# Redesigning a minibinder for the chemotaxis protein CheX

The target is CheX from Zetaproteobacteria: MHFNEEDVNRIVTDIWTTILDLEIEQVQDVVALPPGQRSMVGCIQIAGEWQGAVTLFCPDSLVRKSAASMFGMSEDEVSEEEMQDTLGELTNMTAGNINTLLPQGCTISLPSVAEGIDYKITIPGGRITTQLGFMCEGEPMIAAIMERV

The starting design is a 92-residue minibinder: VELPPEDSREVRLRQLLPPGESLLAFVHDPESGELRPAEPFVSDDSDPDVIVYELYVRVPKSVPRPVLYFELPADAADREFWERVREELRRR

Modelled complex:
């Protein structure tokens, strides 16, 4: 095993607190986003001796709050492009920190960002091997690590 | 057949890639088992080192949780796997 739930929890919570200065804590019961709610997924694929993906699943409202913090602006001023850039960057930072725990020579992709209602994203052959739920500023968020089998 | 906007919902994807790399995407309806290709387009190529691809997938509201599969080519094994997926699609 290259990393565990405690590693992922530390990585995600450190990013949210240090970069965004937002309150975040891991929760035992992974809270699914309510059906019909718009949500975004940031995805970074990892290639090399270990293959998989790092995903962050966030309601649009949380991504907007995160973007407001990252760009130092009010939520009302955040554009759709800024939301996409923010989630892409947060996912990139998360994946980059996970990559430090993987075998040498693993590379991370440039970000994918999806948005919609009641959808799922996966990579071919991907299986979720680590999934953590968080509450951030009163909103649920999921971090899921997929390993390609 | 194209669905009217009021009877469907849209999933959007934005992917950044280096030049010369490609995005393969498929939409899976887990209830019917249907798997169809989704065609990305270049939305921004102003930076010579980064191509922005976008994809809009319109899905009937009756499909509860469409699954978007996508892959970035990494090596020959990945491409061989995707060739098998494409062959499966042709047989359907």
């Amino acid at each position: 095993m290259h990393f565990n739930e405690e590693d992922v929890n530390r990585i995600v919570t450190d990013i949210w607190t240090t970069i965004l200065d937002l309150e975040i804590e891991q929760v035992q019961d992974v809270v699914a986003l309510p059906p019909g709610q718009r949500s975004m997924v940031g995805c970074i694929q990892i290639a090399g001796e270990w293959q998989g993906a790092v995903t962050l699943f966030c309601p649009d409202s949380l991504v907007r709050k995160s973007a407001a913090s990252m760009f130092g602006m009010s939520e009302d001023e955040v554009s759709e492009e800024e939301m996409q850039d923010t989630l892409g960057e947060l996912t990139n930072m998360t994946a980059g920190n996970i990559n430090t725990l993987l075998p040498q020579g693993c590379t991370i992709s440039l970000p994918s960002v999806a948005e919609g209602i009641d959808y799922k994203i996966t990579i071919p052959g991907g299986r979720i091997t680590t999934q953590l739920g968080f509450m951030c500023e009163g909103e649920p968020m999921i971090a899921a690590i997929m390993e390609r089998v | 057949v194209e669905l009217p906007p009021e009877d469907s919902r849209e999933v959007r994807l934005r992917q950044l890639l280096p030049p010369g790399e490609s995005l393969l995407a498929f939409v899976h309806d887990p209830e019917s088992g249907e798997l169809r290709p989704a065609e990305p387009f270049v939305s921004d190529d102003s930076d010579p080192d980064v191509i922005v691809y976008e994809l809009y997938v319109r899905v009937p509201k009756s499909v509860p949780r469409p699954v978007l599969y996508f892959e970035l080519p990494a090596d020959a094994a990945d491409r061989e796997f995707w060739e098998r997926v494409r062959e499966e699609l042709r047989r359907r």

The site centres on two target stretches, Leu110 to Glu115 and Tyr119 to Pro124. The binder's first strand forms backbone hydrogen bonds with the former, and its sixth strand with the latter.

All structures and effects here are computed, not measured. Each round makes replacements in the binder and compares the result with the parent, the best design so far.

## Round 1: Arg12→Ser and Leu13→Val

In the first strand, Arg12 forms a salt bridge with target Glu80, and Leu13 rests against target Ala114. Do these replacements do anything to binding?

Prediction: Yes, they weaken it.

Ser12 hydrogen-bonds to the target's Glu115 backbone, and Val13 still meets Ala114. The salt bridge is gone, a plausible cost, though either replacement could be responsible.

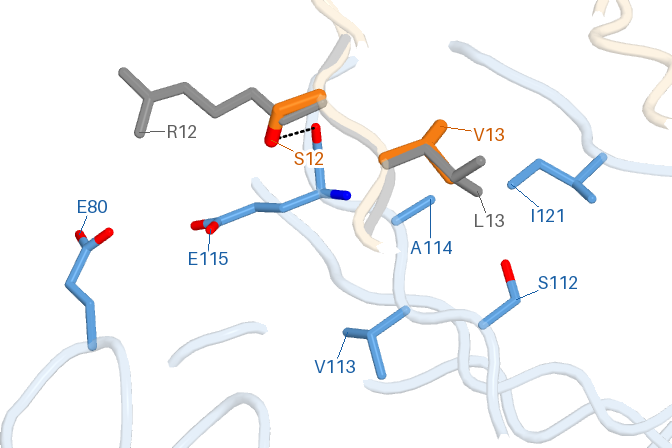
Arg12→Ser and Leu13→Val near target Glu80, Ala114 and Glu115, with old side chains gray, new ones orange and target residues blue. The close-ups each come from a single predicted structure, whose polar contacts are dashed; a bond that most other predictions lack is treated as absent in the text.

## Round 2: Glu10→Arg and Asp78→Leu

Glu10, in the first strand, grazes target Arg38, Glu115 and Gly116. Helical Asp78 has no lasting target contact. Is binding tighter, looser or the same?

Prediction: Looser.

Neither new residue engages CheX. The binder shifts, and its Arg9 loses hold of target Ile117 and Asp118. A positive charge near target Arg38 may be unwelcome.

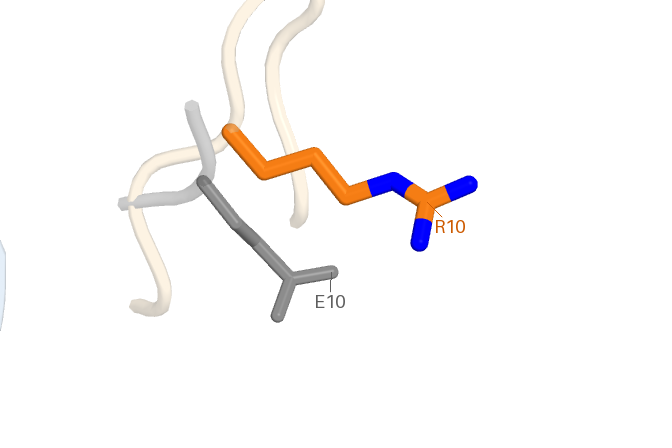
Glu10→Arg, with no target residue close enough to draw.

## Round 3: Val67→Ile and Phe70→Ile

In the sixth strand, Val67 touches target Lys120 and Thr122, while Phe70 lies against target Cys43, Ser112 and Ile121. What happens to affinity?

Prediction: It rises, and this design becomes the parent.

Ile67 keeps the Lys120 contact, and Ile70 keeps Ile121 and a backbone bond to Thr122. Isoleucine favors strands, which may steady this edge, but the replacements cannot be credited separately.

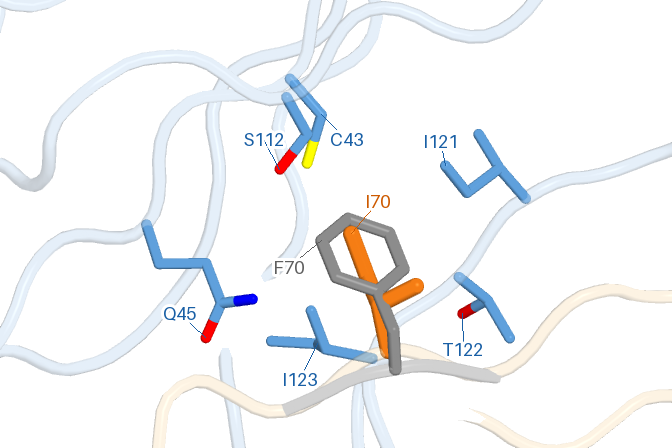
Phe70→Ile among target Cys43, Ser112, Ile121 and Thr122.

## Round 4: Glu10→Arg

In this parent, Glu10 only brushes target Glu115 and Gly116. Does arginine alone make any difference?

Prediction: Yes, it weakens binding greatly.

Arg10 hardly reaches Gly116. The binder shifts again, its Leu68 now pairing with target Asp118 and its Arg12 losing a salt bridge to Glu115. Glu10 may help set the alignment through its charge.

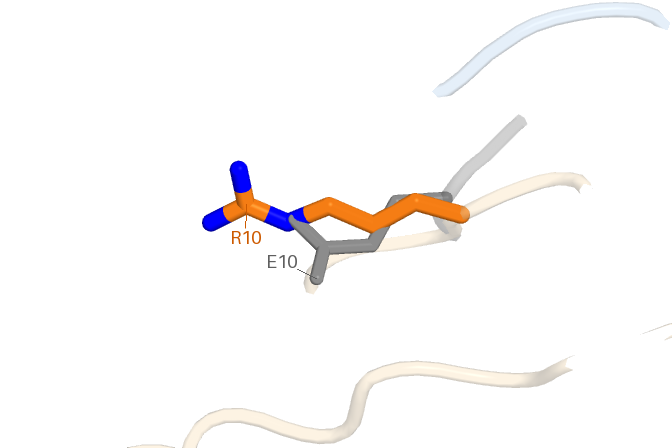
Glu10→Arg, with no target residue within drawing range.

## Round 5: Pro64→Tyr and Pro66→Asn

Both prolines sit in the loop before the sixth strand. Pro64 skims target Asp118, while Pro66 leans on target Tyr119 and makes a backbone bond to Lys120. Tighter, looser or unchanged?

Prediction: Much looser.

Tyr64 reaches target Pro35. Asn66 keeps the backbone bond but loses Tyr119. Removing the prolines probably also makes the loop floppier.

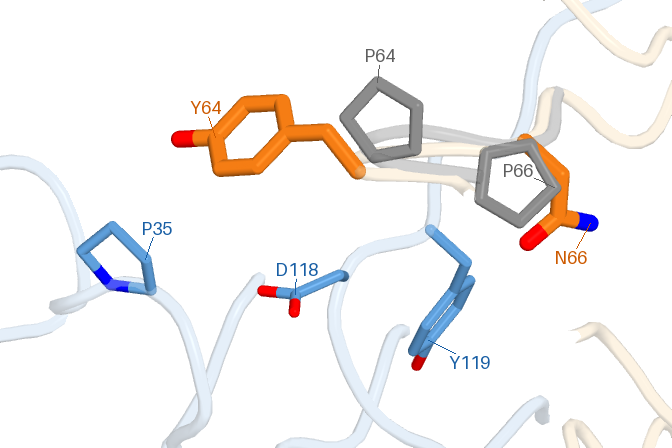
Pro64→Tyr and Pro66→Asn near target Pro35, Asp118 and Tyr119.

## Round 6: Leu16→Pro

Leu16 ends the first strand, touching target Leu110 and bonding to the Pro111 backbone. How does affinity respond to proline?

Prediction: It rises, giving a new parent.

Pro16 still touches Leu110 but, lacking an amide hydrogen, gives up the backbone bond. Binder Arg14 also loses its salt bridge to target Asp85. The contacts don't explain the gain, though proline may usefully stiffen the strand's end.

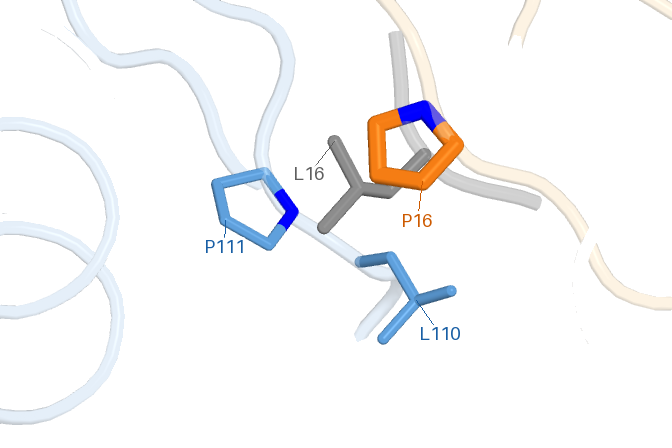
Leu16→Pro beside target Leu110 and Pro111.

## Round 7: Pro16→Trp

Pro16 touches just Leu110 on the target. Does tryptophan change binding?

Prediction: Yes, it weakens it sharply.

Trp16 spreads across target Leu110, Pro111 and Val113, but binder Gln15 loses its bond to the Leu110 backbone. A compact side chain seems to matter more here than broad coverage.

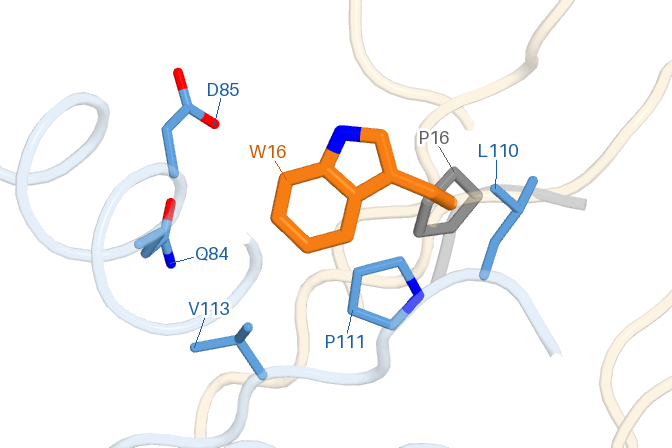
Pro16→Trp by target Leu110, Pro111 and Val113.

## Round 8: Glu88→Asp

Glu88 sits in the binder's helix, with no persistent target contact. Is binding tighter, looser or the same with aspartate?

Prediction: About the same, so the parent stays.

Asp88 makes no steady contact either. Keeping the charge at a position off the interface probably changes little.

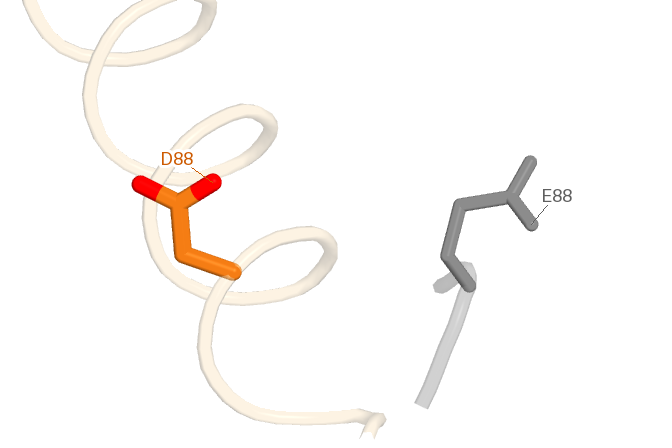
Glu88→Asp, with the old binder laid onto the new pose and no target residue close enough to draw.

## Round 9: Arg14→Lys and Leu68→Glu

Arg14 pairs with the backbone of target Val113. Leu68, in the sixth strand, pairs with target Lys120 and Thr122 and nestles against Ile121. What happens to affinity?

Prediction: It falls steeply.

No reliable binding arrangement emerges, so the new contacts are unknown. A charge against nonpolar Ile121 is a likely problem, although Lys14 may contribute.

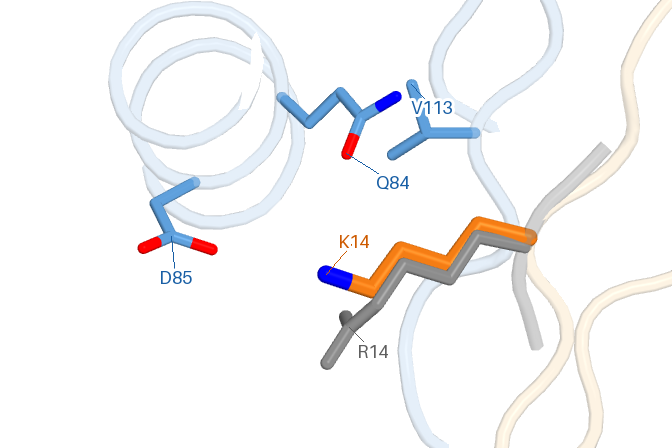
Arg14→Lys with target Gln84, Asp85 and Val113.

## Round 10: Gln15→Lys and Leu68→Asp

First-strand Gln15 hydrogen-bonds to target Ser112 and the Leu110 backbone, while Leu68 covers target Ile121. Do these replacements affect binding?

Prediction: Yes, they weaken it severely.

Again the binder's placement is uncertain. This round and the previous one both put an acid at position 68, suggesting it needs a hydrophobic residue, though neither tests that alone.

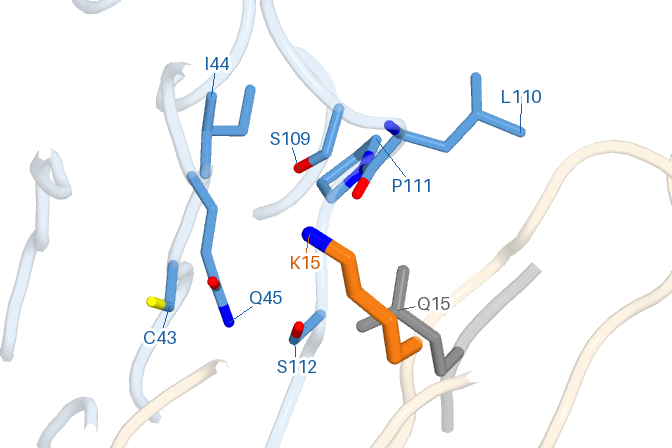
Gln15→Lys near target Leu110, Pro111 and Ser112, with the variant laid onto the parent's pose.

## Round 11: Leu72→Glu

Leu72, in the loop after the sixth strand, sits against target Gln45. Does glutamate make binding tighter, looser or no different?

Prediction: Far looser.

Glu72 only grazes target Gln45 and Ser109, and binder Ile70 loses its backbone bond to Gln45. Leucine's nonpolar bulk probably holds this corner in place.

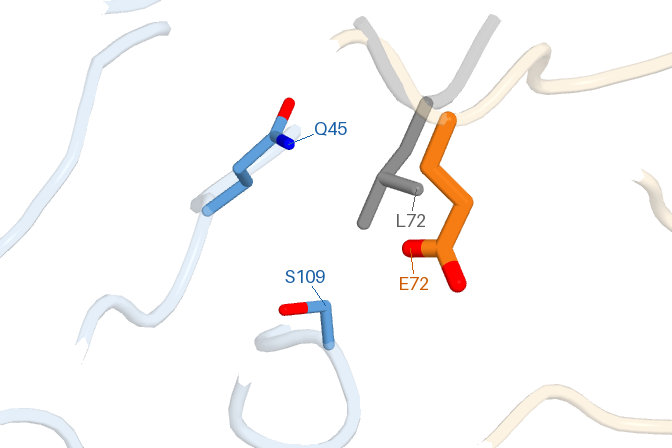
Leu72→Glu near target Gln45 and Ser109.

## Round 12: Arg14→Val

Arg14's only steady contact is its backbone pairing with target Val113. What does valine do to affinity?

Prediction: Affinity drops sharply.

Val14 keeps the pairing, but the binder shifts and its Pro66 leaves target Tyr119 and Lys120. Arginine may help orient the binder through attraction to target Asp85, its earlier salt-bridge partner.

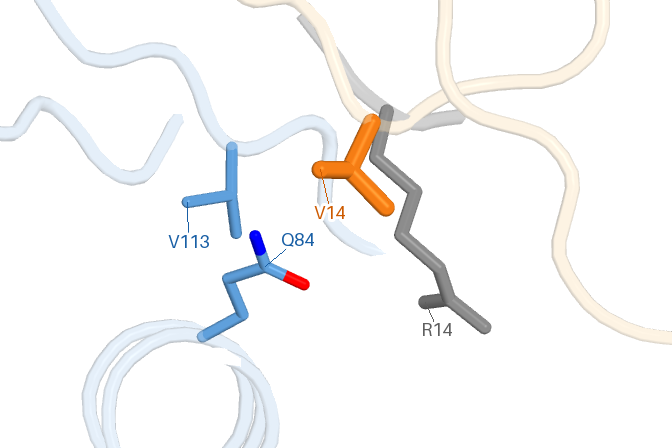
Arg14→Val beside target Gln84 and Val113.

## Round 13: Val50→Tyr and Leu72→Thr

Loop residue Val50 has no stable target contact in this parent, and Leu72 touches target Gln45. Does this pair alter binding?

Prediction: Yes, it weakens it.

Tyr50 reaches target Leu110, but Thr72, like glutamate before it, makes only glancing contact with Gln45 and Ser109. Losing leucine is the likelier cause.

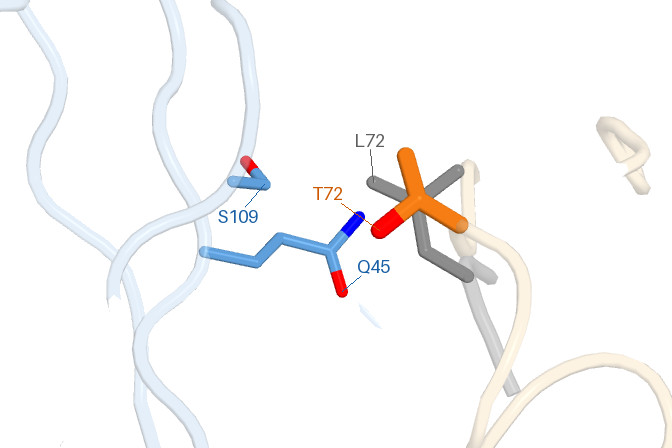
Leu72→Thr near target Gln45 and Ser109.

## Round 14: Val11→Ile and Tyr56→Asp

First-strand Val11 touches target Tyr119. Tyr56, in the fifth strand, makes no regular contact with CheX. Tighter, looser or the same?

Prediction: Tighter, and this becomes the parent.

Ile11 still meets Tyr119, and Asp56 stays off the interface. The larger isoleucine may fit the aromatic ring better, but the contacts don't reveal which replacement helps.

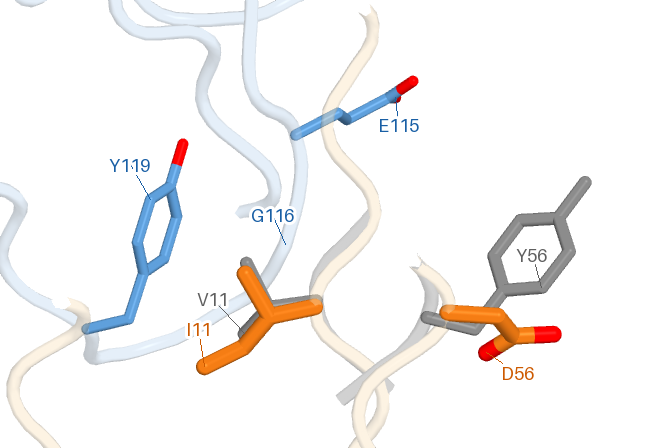
Val11→Ile and Tyr56→Asp, with target Glu115, Gly116 and Tyr119.

## Round 15: Pro66→Val and Ile70→His

Pro66 rests on target Tyr119, and the Ile70 backbone bonds to target Gln45 and Thr122. Where does affinity go?

Prediction: It falls.

Val66 loses Tyr119, as asparagine did. His70 touches Gln45 but drops the backbone bonds, and binder Trp82 leaves target Pro124. Either replacement could be unsettling the sixth strand.

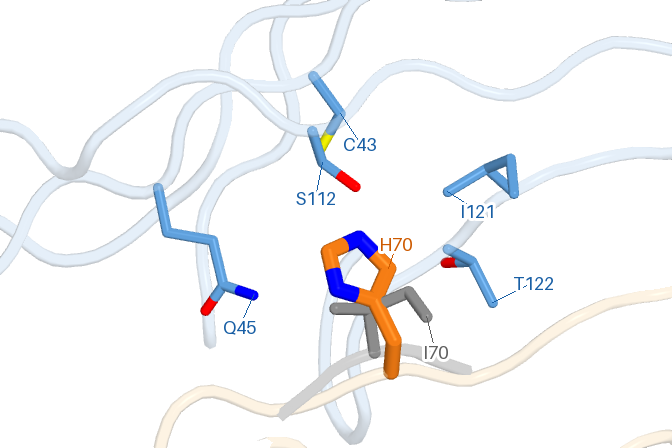
Ile70→His among target Cys43, Gln45, Ile121 and Thr122.

## Round 16: Arg9→Lys and Gln15→Ser

In the first strand, Arg9 hydrogen-bonds to the backbone of target Ile117 and Asp118, while Gln15 links target Leu110 and Ser112. Do the shorter side chains matter for binding?

Prediction: Yes, they weaken it.

Lys9 only skims its former partners, and Ser15 keeps the bond to Ser112 but not to Leu110. Both seem to lack the reach and hydrogen-bonding groups of the originals.

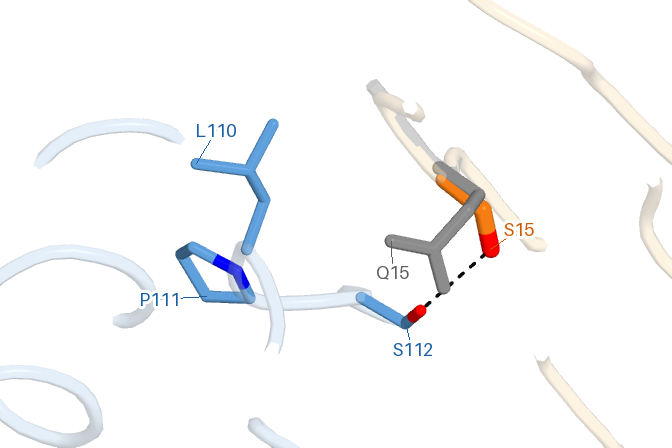
Gln15→Ser beside target Leu110, Pro111 and Ser112.

## The resulting design

The best design comes from round 14 and carries Val11→Ile, Leu16→Pro, Tyr56→Asp, Val67→Ile and Phe70→Ile. It is predicted to bind far better than the start, through a confidently modelled interface.

Its sequence is: VELPPEDSREIRLRQPLPPGESLLAFVHDPESGELRPAEPFVSDDSDPDVIVYELDVRVPKSVPRPILYIELPADAADREFWERVREELRRR

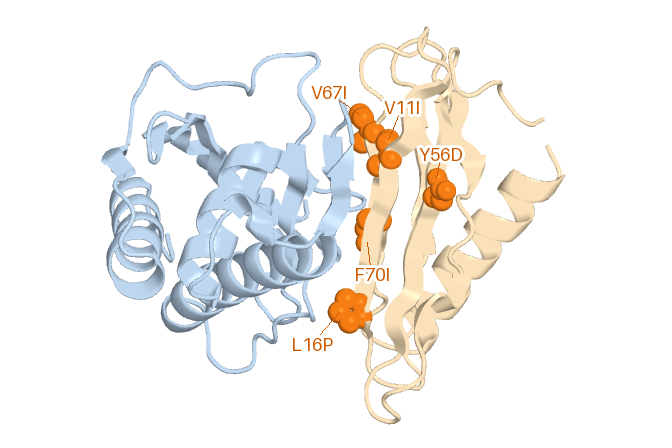
The whole final complex, with the target pale blue, the binder pale orange and side chains that differ from the start as orange spheres.

## What CheX wants from a binder

The predictions favor two binder strands paired with the target's backbone, one along Val113 and Glu115 and the other along Lys120 and Thr122.

They favor nonpolar side chains around these pairings: binder Ile11 and Pro66 against target Tyr119, Pro16 against Leu110, Leu68 against Ile121, and Leu72 against Gln45. Isoleucine appears to suit binder positions 67 and 70, while Tyr69, Glu71 and Trp82 surround target Pro124, with Glu71 also bridging to Arg148.

On the first strand they favor long polar side chains: Arg9 for the target's Ile117–Asp118 backbone, Arg12 for Glu80, Gln15 for Leu110 and Ser112, and Arg14 even without a steady salt bridge.

The clearest things to avoid, each tested alone, are arginine at binder position 10, valine at 14, tryptophan at 16 and glutamate at 72. Acids at 68 and loss of Pro66 also look costly, though that evidence comes only from paired replacements.